# Designing a minibinder against a Kiritimatiellales HPt domain

A histidine stood on one of the helices of our binding site, with an arginine and a lysine as neighbors and a hydrophobic patch close by. The target was an HPt domain-containing protein from Kiritimatiellales, and the binder was a 91-residue miniprotein.

Target sequence: MSDGGNPREWIAEYIPDLEQRMNAFAVEAMEMDEELKEAFCSELALQSGELEAGLRDNDHERIRRAAHSIKGMGGTIGLPEISVLAEEIGSCVKEGREERCAELARAFIQWSRNYTGQGS

Starting binder: MSRREREEEKRERRRIRKKIVEFFREQVKRVLEKAKEEEEKTERIRRRIELLENMYDALEVIIEKLEEGEFDSDDLFDRAAYIMDEFMRGQ

Here is the predicted structure of the unmutated complex.
Amino acid sequence: MSDGGNPREWIAEYIPDLEQRMNAFAVEAMEMDEELKEAFCSELALQSGELEAGLRDNDHERIRRAAHSIKGMGGTIGLPEISVLAEEIGSCVKEGREERCAELARAFIQWSRNYTGQGS
Amino acid sequence: MSRREREEEKRERRRIRKKIVEFFREQVKRVLEKAKEEEEKTERIRRRIELLENMYDALEVIIEKLEEGEFDSDDLFDRAAYIMDEFMRGQ
């Protein structure tokens, strides 16, 4: 039973055209053994930490690199909505929309703590 | 804190990323094999096969570099993420 909520639902509140944009990242899922799931959780936690540090330090390149990595992973693990969110974070950085970037990044960070088991 | 501990963390991160990129490679391979099974004569299918083969080969190189410890693993993983972004959009 998933805890921490369905990411599609809360991401849709930030990105109204989420479902349409998910098509770009929707790939047929492949089974993952437990070791591979742990590997993805470890990498997502690292990238979440990079987002957090980037926000703290106002380091746009750090935020951009983290978003880029998350975007490449989301669809491959059956979460194309995470790829869309990461794409929007990257766009916000590129376009100088700092407040929206921080809003989206913090929402991702909060979700990732539950997903990777590194939250409270 | 020790230099050895930092090097161990880097080595573990490379191991984790190698596993992830191996998974990426298999996803590309699955789609490539399905495309080849269609055996269609259209230029669109031949071009798709060529693109997928290039992606597969690039991921193979990244896996090799992650194993060998060459290059910055952040740069290698950025490249793998780029390949997967293109792969996903092409599906």

That histidine was the target's H68, and the binder met the site with its first and third helices. All structures and binding effects here were computed, and none was tested experimentally. Each design changed the current lead and was compared with it.

## R13K/R17K

We begin on helix 1. The binder's R13 hydrogen-bonded to the target's S42 and rested on L46, and both R13 and R17 formed salt bridges with the target's E43. Swapping both for lysine was predicted to impair binding. K17 kept its bridge, but K13 retained only L46. Lysine offers fewer hydrogen bonds than arginine, which may have mattered, though neither change was tested alone.

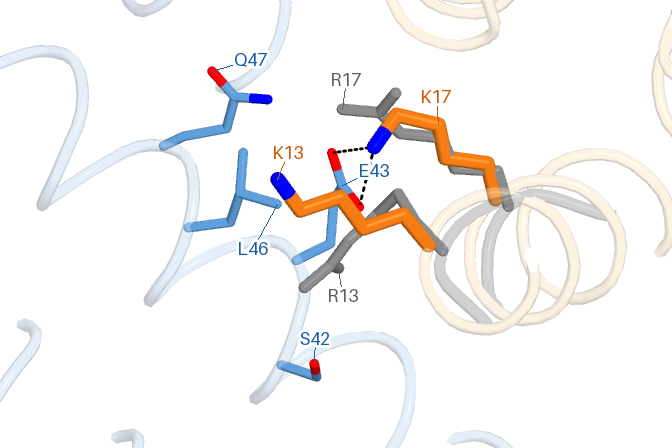
R13K/R17K beside the target's S42, E43, L46 and Q47, with old side chains gray, new ones orange and target residues blue. Each close-up shows one of several predicted models, with close polar atoms joined by dashes; the discussion ignores those that don't recur across predictions.

## M88A

On helix 3, M88 lay across the target's F25, V27, G72 and G75. Alanine here was expected to reduce affinity. It reached only F25, probably leaving bare the shallow surface that methionine had covered.

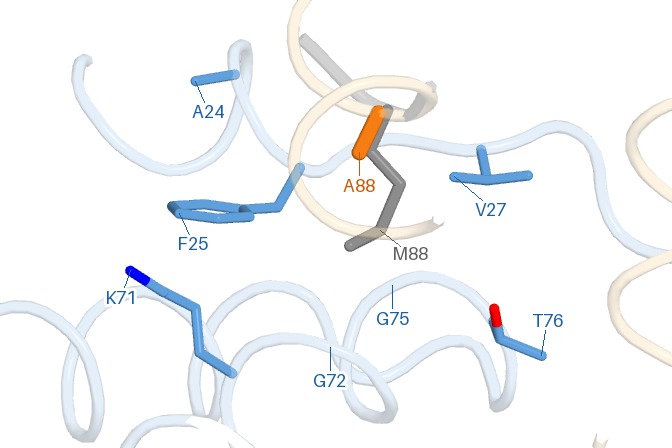
M88A with the target's F25, V27, G72 and G75.

## I20G

Back on helix 1, I20 pressed against the target's A39, F40 and E43. Removing its side chain was predicted to improve binding greatly, and this design became the current lead. G20 just grazed the target's L36 and F40. The binder's M88 gained the target's T76, while R13 lost its polar contacts. Those contacts hardly explained the gain; perhaps isoleucine had crowded the two proteins.

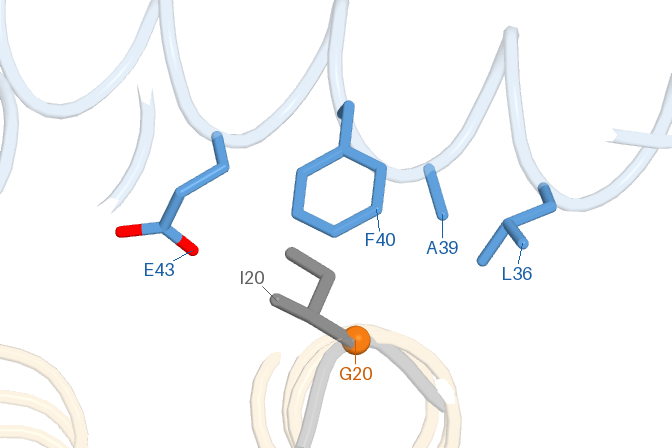
I20G with the target's L36, A39, F40 and E43.

## A81R

A81, on helix 3, only brushed the target's H68, S69 and G72. Arginine in its place was predicted to be strongly deleterious. No reliable bound arrangement emerged, plausibly because a long, charged side chain had no room there.

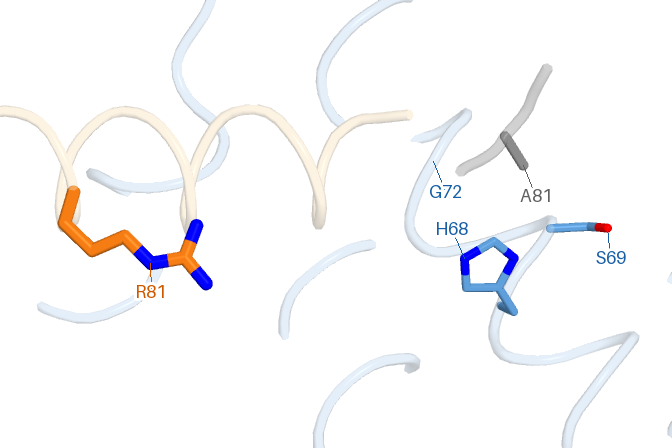
A81R laid onto the earlier design's pose, near the target's H68, S69 and G72.

## R89N

Near the end of helix 3, R89 formed a salt bridge with the target's E87, despite lying near the target's positive K71. With asparagine, affinity was expected to fall sharply. N89 merely skimmed F25 and K71, suggesting that the lost bridge had outweighed any repulsion.

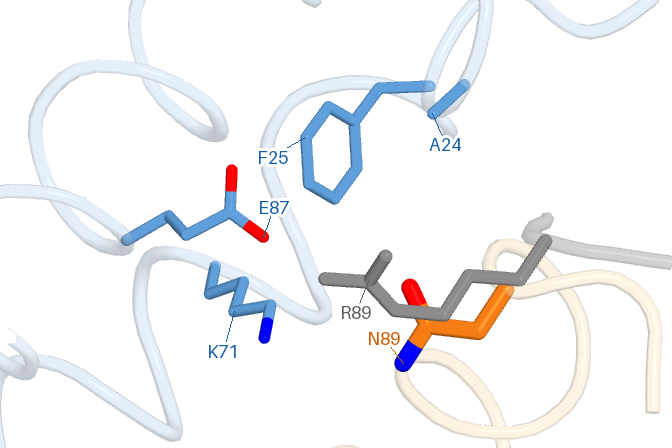
R89N with the target's F25, K71 and E87.

## I16E

I16, on helix 1, sat against the target's A39. Glutamate was predicted to impair binding severely, and the model could not place the binder with confidence. A carboxylate would probably be costly to bury against a methyl group, especially on an acidic helix.

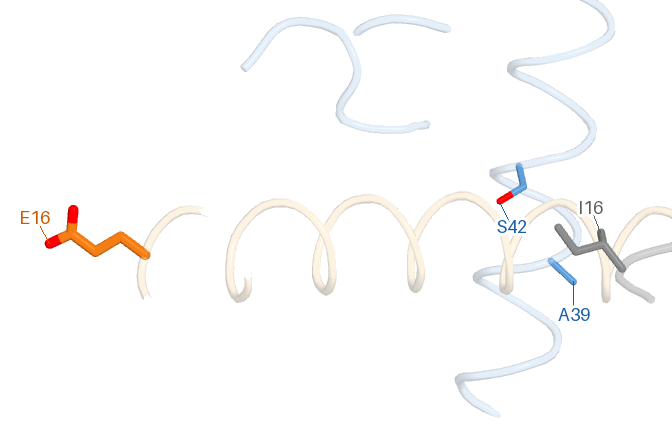
I16E laid onto the earlier design's pose, near the target's A39 and S42.

## K19R/F23I

Further along helix 1, K19 paired with the target's E35, and F23 nestled among the target's M30, M32, L36 and F40. Together, the changes were expected to reduce affinity greatly. The complex became uncertain. Since arginine preserved the charge, I would suspect the lost aromatic ring, but the effects were not separated.

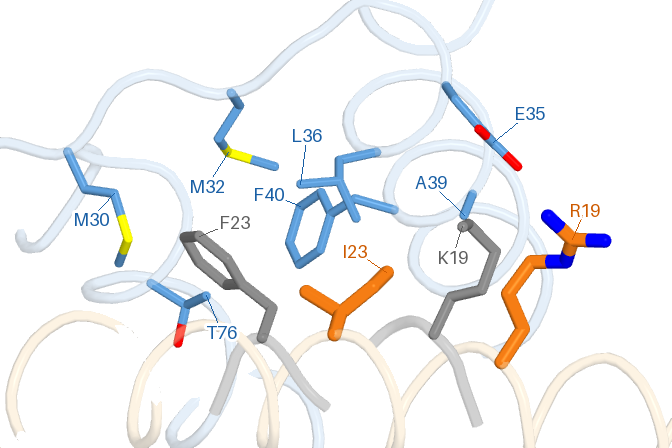
K19R/F23I with the target's M30, M32, E35, L36 and F40.

## F24Q/D85Y

Here both helices were involved. F24 contacted the target's F40, M73 and T76, while D85 formed a salt bridge with the target's K71. The pair of changes was predicted to be highly deleterious and gave no dependable complex. Losing either the hydrophobic packing or the charge pair could have been responsible.

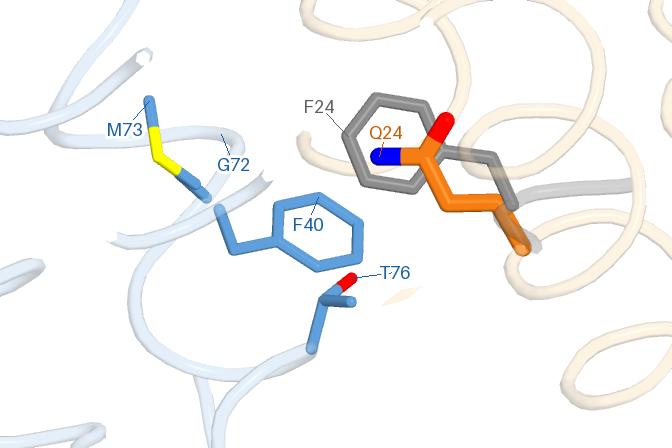
F24Q with the target's F40, G72, M73 and T76.

## E12R/F71V

Neither the binder's E12, on helix 1, nor its F71, in a loop, touched the target consistently. This design was expected to enhance affinity and became the current lead, with G20 retained. R12 lightly met the target's S42, and V71 stayed clear. A better charge match with the acidic helix was possible, but the contacts credited neither change.

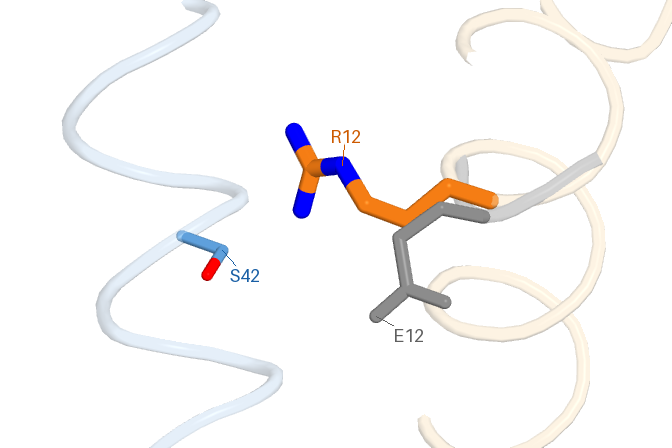
E12R beside the target's S42.

## F24W

In the current lead, F24 leaned on the target's F40 and T76. Enlarging it to tryptophan was predicted to impair binding markedly. With no trustworthy pose to inspect, we could only infer that the space suited phenylalanine's size and shape.

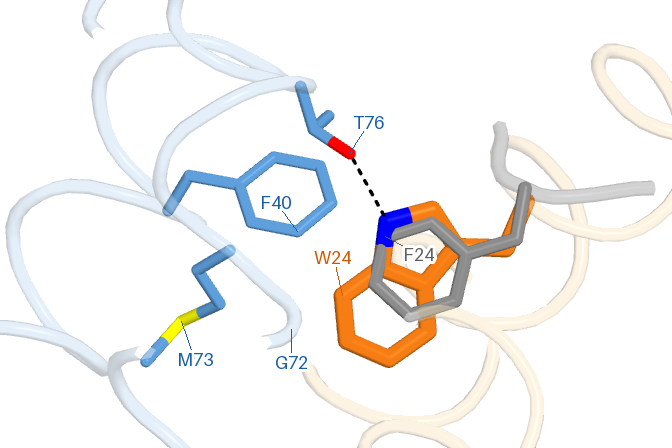
F24W with the target's F40, G72, M73 and T76.

## F87L

The binder's F87, on helix 3, touched the target's V27. A large drop in affinity was expected with leucine. L87 made no lasting target contact, and the binder's Q27 lost its hydrogen bond to the target's T76 backbone. The ring may have both reached the target and braced its own neighbors.

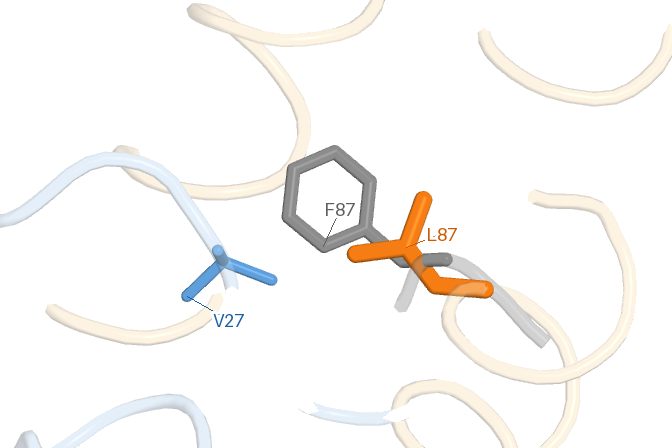
F87L beside the target's V27.

## I16T/R30H

On helix 1, I16 now contacted the target's A39 and S42. R30 lay along the target's M30, formed a salt bridge with E28 and hydrogen-bonded to the backbone of A29. Changing both was predicted to be very deleterious. The binder had no convincing placement, and this design alone could not show which change was responsible.

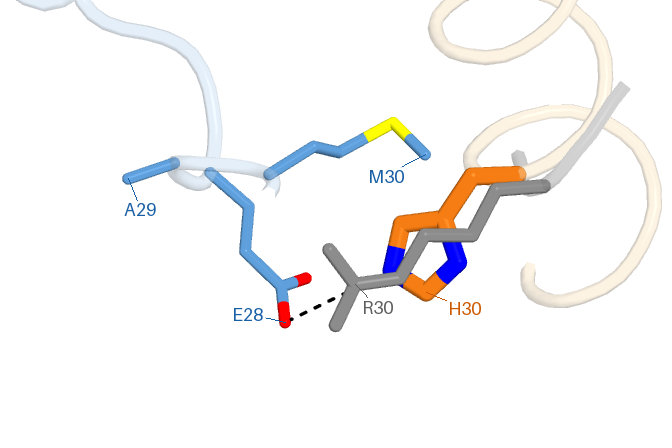
R30H with the target's E28, A29 and M30.

## E5G

E5, early in helix 1, had no persistent contact with the target. Glycine was predicted to be neutral. It too made no contact, as suited a position away from the interface, and the current lead stayed.

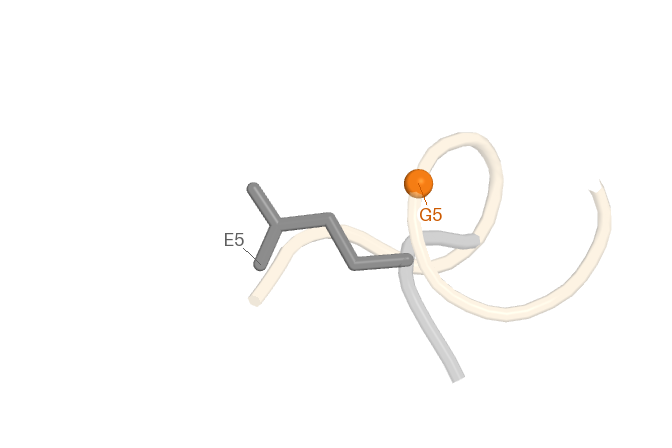
E5G, with no target residue close enough to draw.

## R30H

Now R30, with its contacts to the target's E28, A29 and M30, was changed alone. Affinity was expected to stay about the same, so the change was not kept. H30 touched only M30, suggesting that the polar contacts were dispensable. That pointed to I16T in the earlier pair and, with I16E, to a need for nonpolar bulk at position 16.

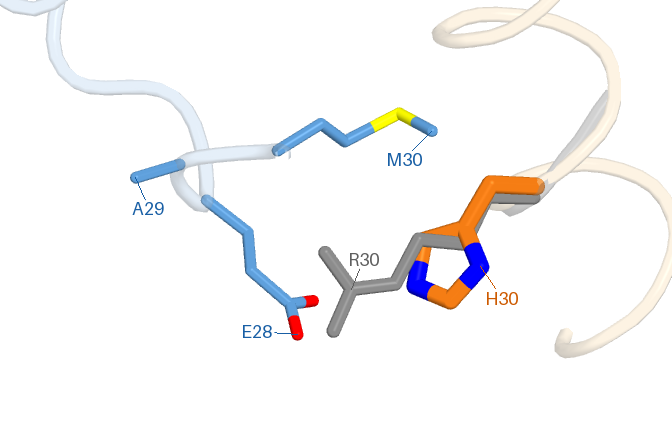
R30H beside the target's E28, A29 and M30.

## D78M

On helix 3, D78 made a backbone hydrogen bond to the target's H68. Methionine was predicted to be beneficial, and it joined the current lead. M78 settled against the target's R65, and the binder's F24 and A81 gained contact with the target's M73 and S69, respectively. Arginine has a long hydrocarbon stem, which likely suited a nonpolar partner.

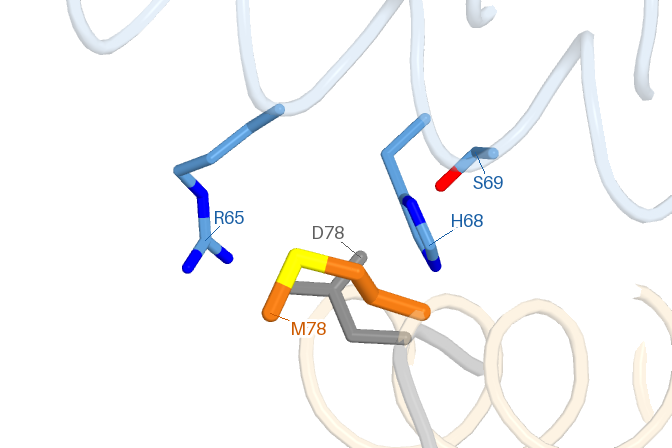
D78M with the target's R65, H68 and S69.

## R13E/M78F

By now the binder's R13 touched only the target's L46, while M78 rested on the target's R65. The two changes together were predicted to be neutral and were not adopted. E13 still met L46, and F78 contacted both R65 and H68. Both positions seemed tolerant in this setting, although opposing effects could have canceled.

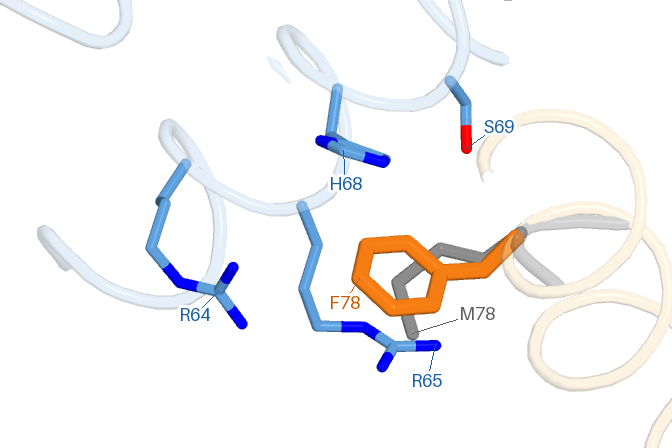
M78F with the target's R64, R65, H68 and S69.

## The final design

The best design carried E12R/I20G/F71V/D78M. It was predicted to bind far better than the starting binder, with a confidently modeled interface.

Final binder: MSRREREEEKRRRRRIRKKGVEFFREQVKRVLEKAKEEEEKTERIRRRIELLENMYDALEVIIEKLEEGEVDSDDLFMRAAYIMDEFMRGQ

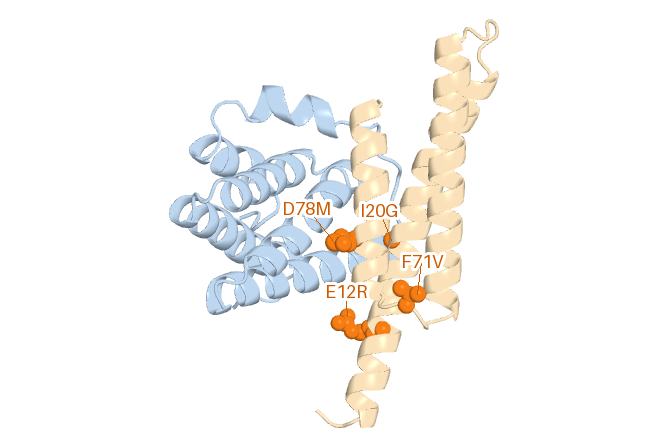
The final complex, with the target pale blue, the binder pale orange and side chains differing from the start as orange spheres.

## What this target wanted

The predictions favored a closely fitted hydrophobic center. On the binder, that meant isoleucine at 16 against the target's A39, phenylalanines at 23 and 24 around the target's F40, phenylalanine at 87, and methionine at 88 across the target's F25, V27 and glycines. Beside this center they favored small residues, glycine at 20 and alanine at 81, while position 78 suited a sizable nonpolar side chain against the target's R65.

Around the rim, the models favored arginine at 89 facing the target's E87. The binder's R17, K19 and D85 also paired with the target's E43, E35 and K71, respectively, though their individual worth remained untested, as did that of R12 and V71. Positions 5 and 30 tolerated the changes tried.

The things to avoid, by these predictions, were polar residues at 16, bulk at 20 or 81, a larger ring at 24, and shorter side chains at 87 through 89.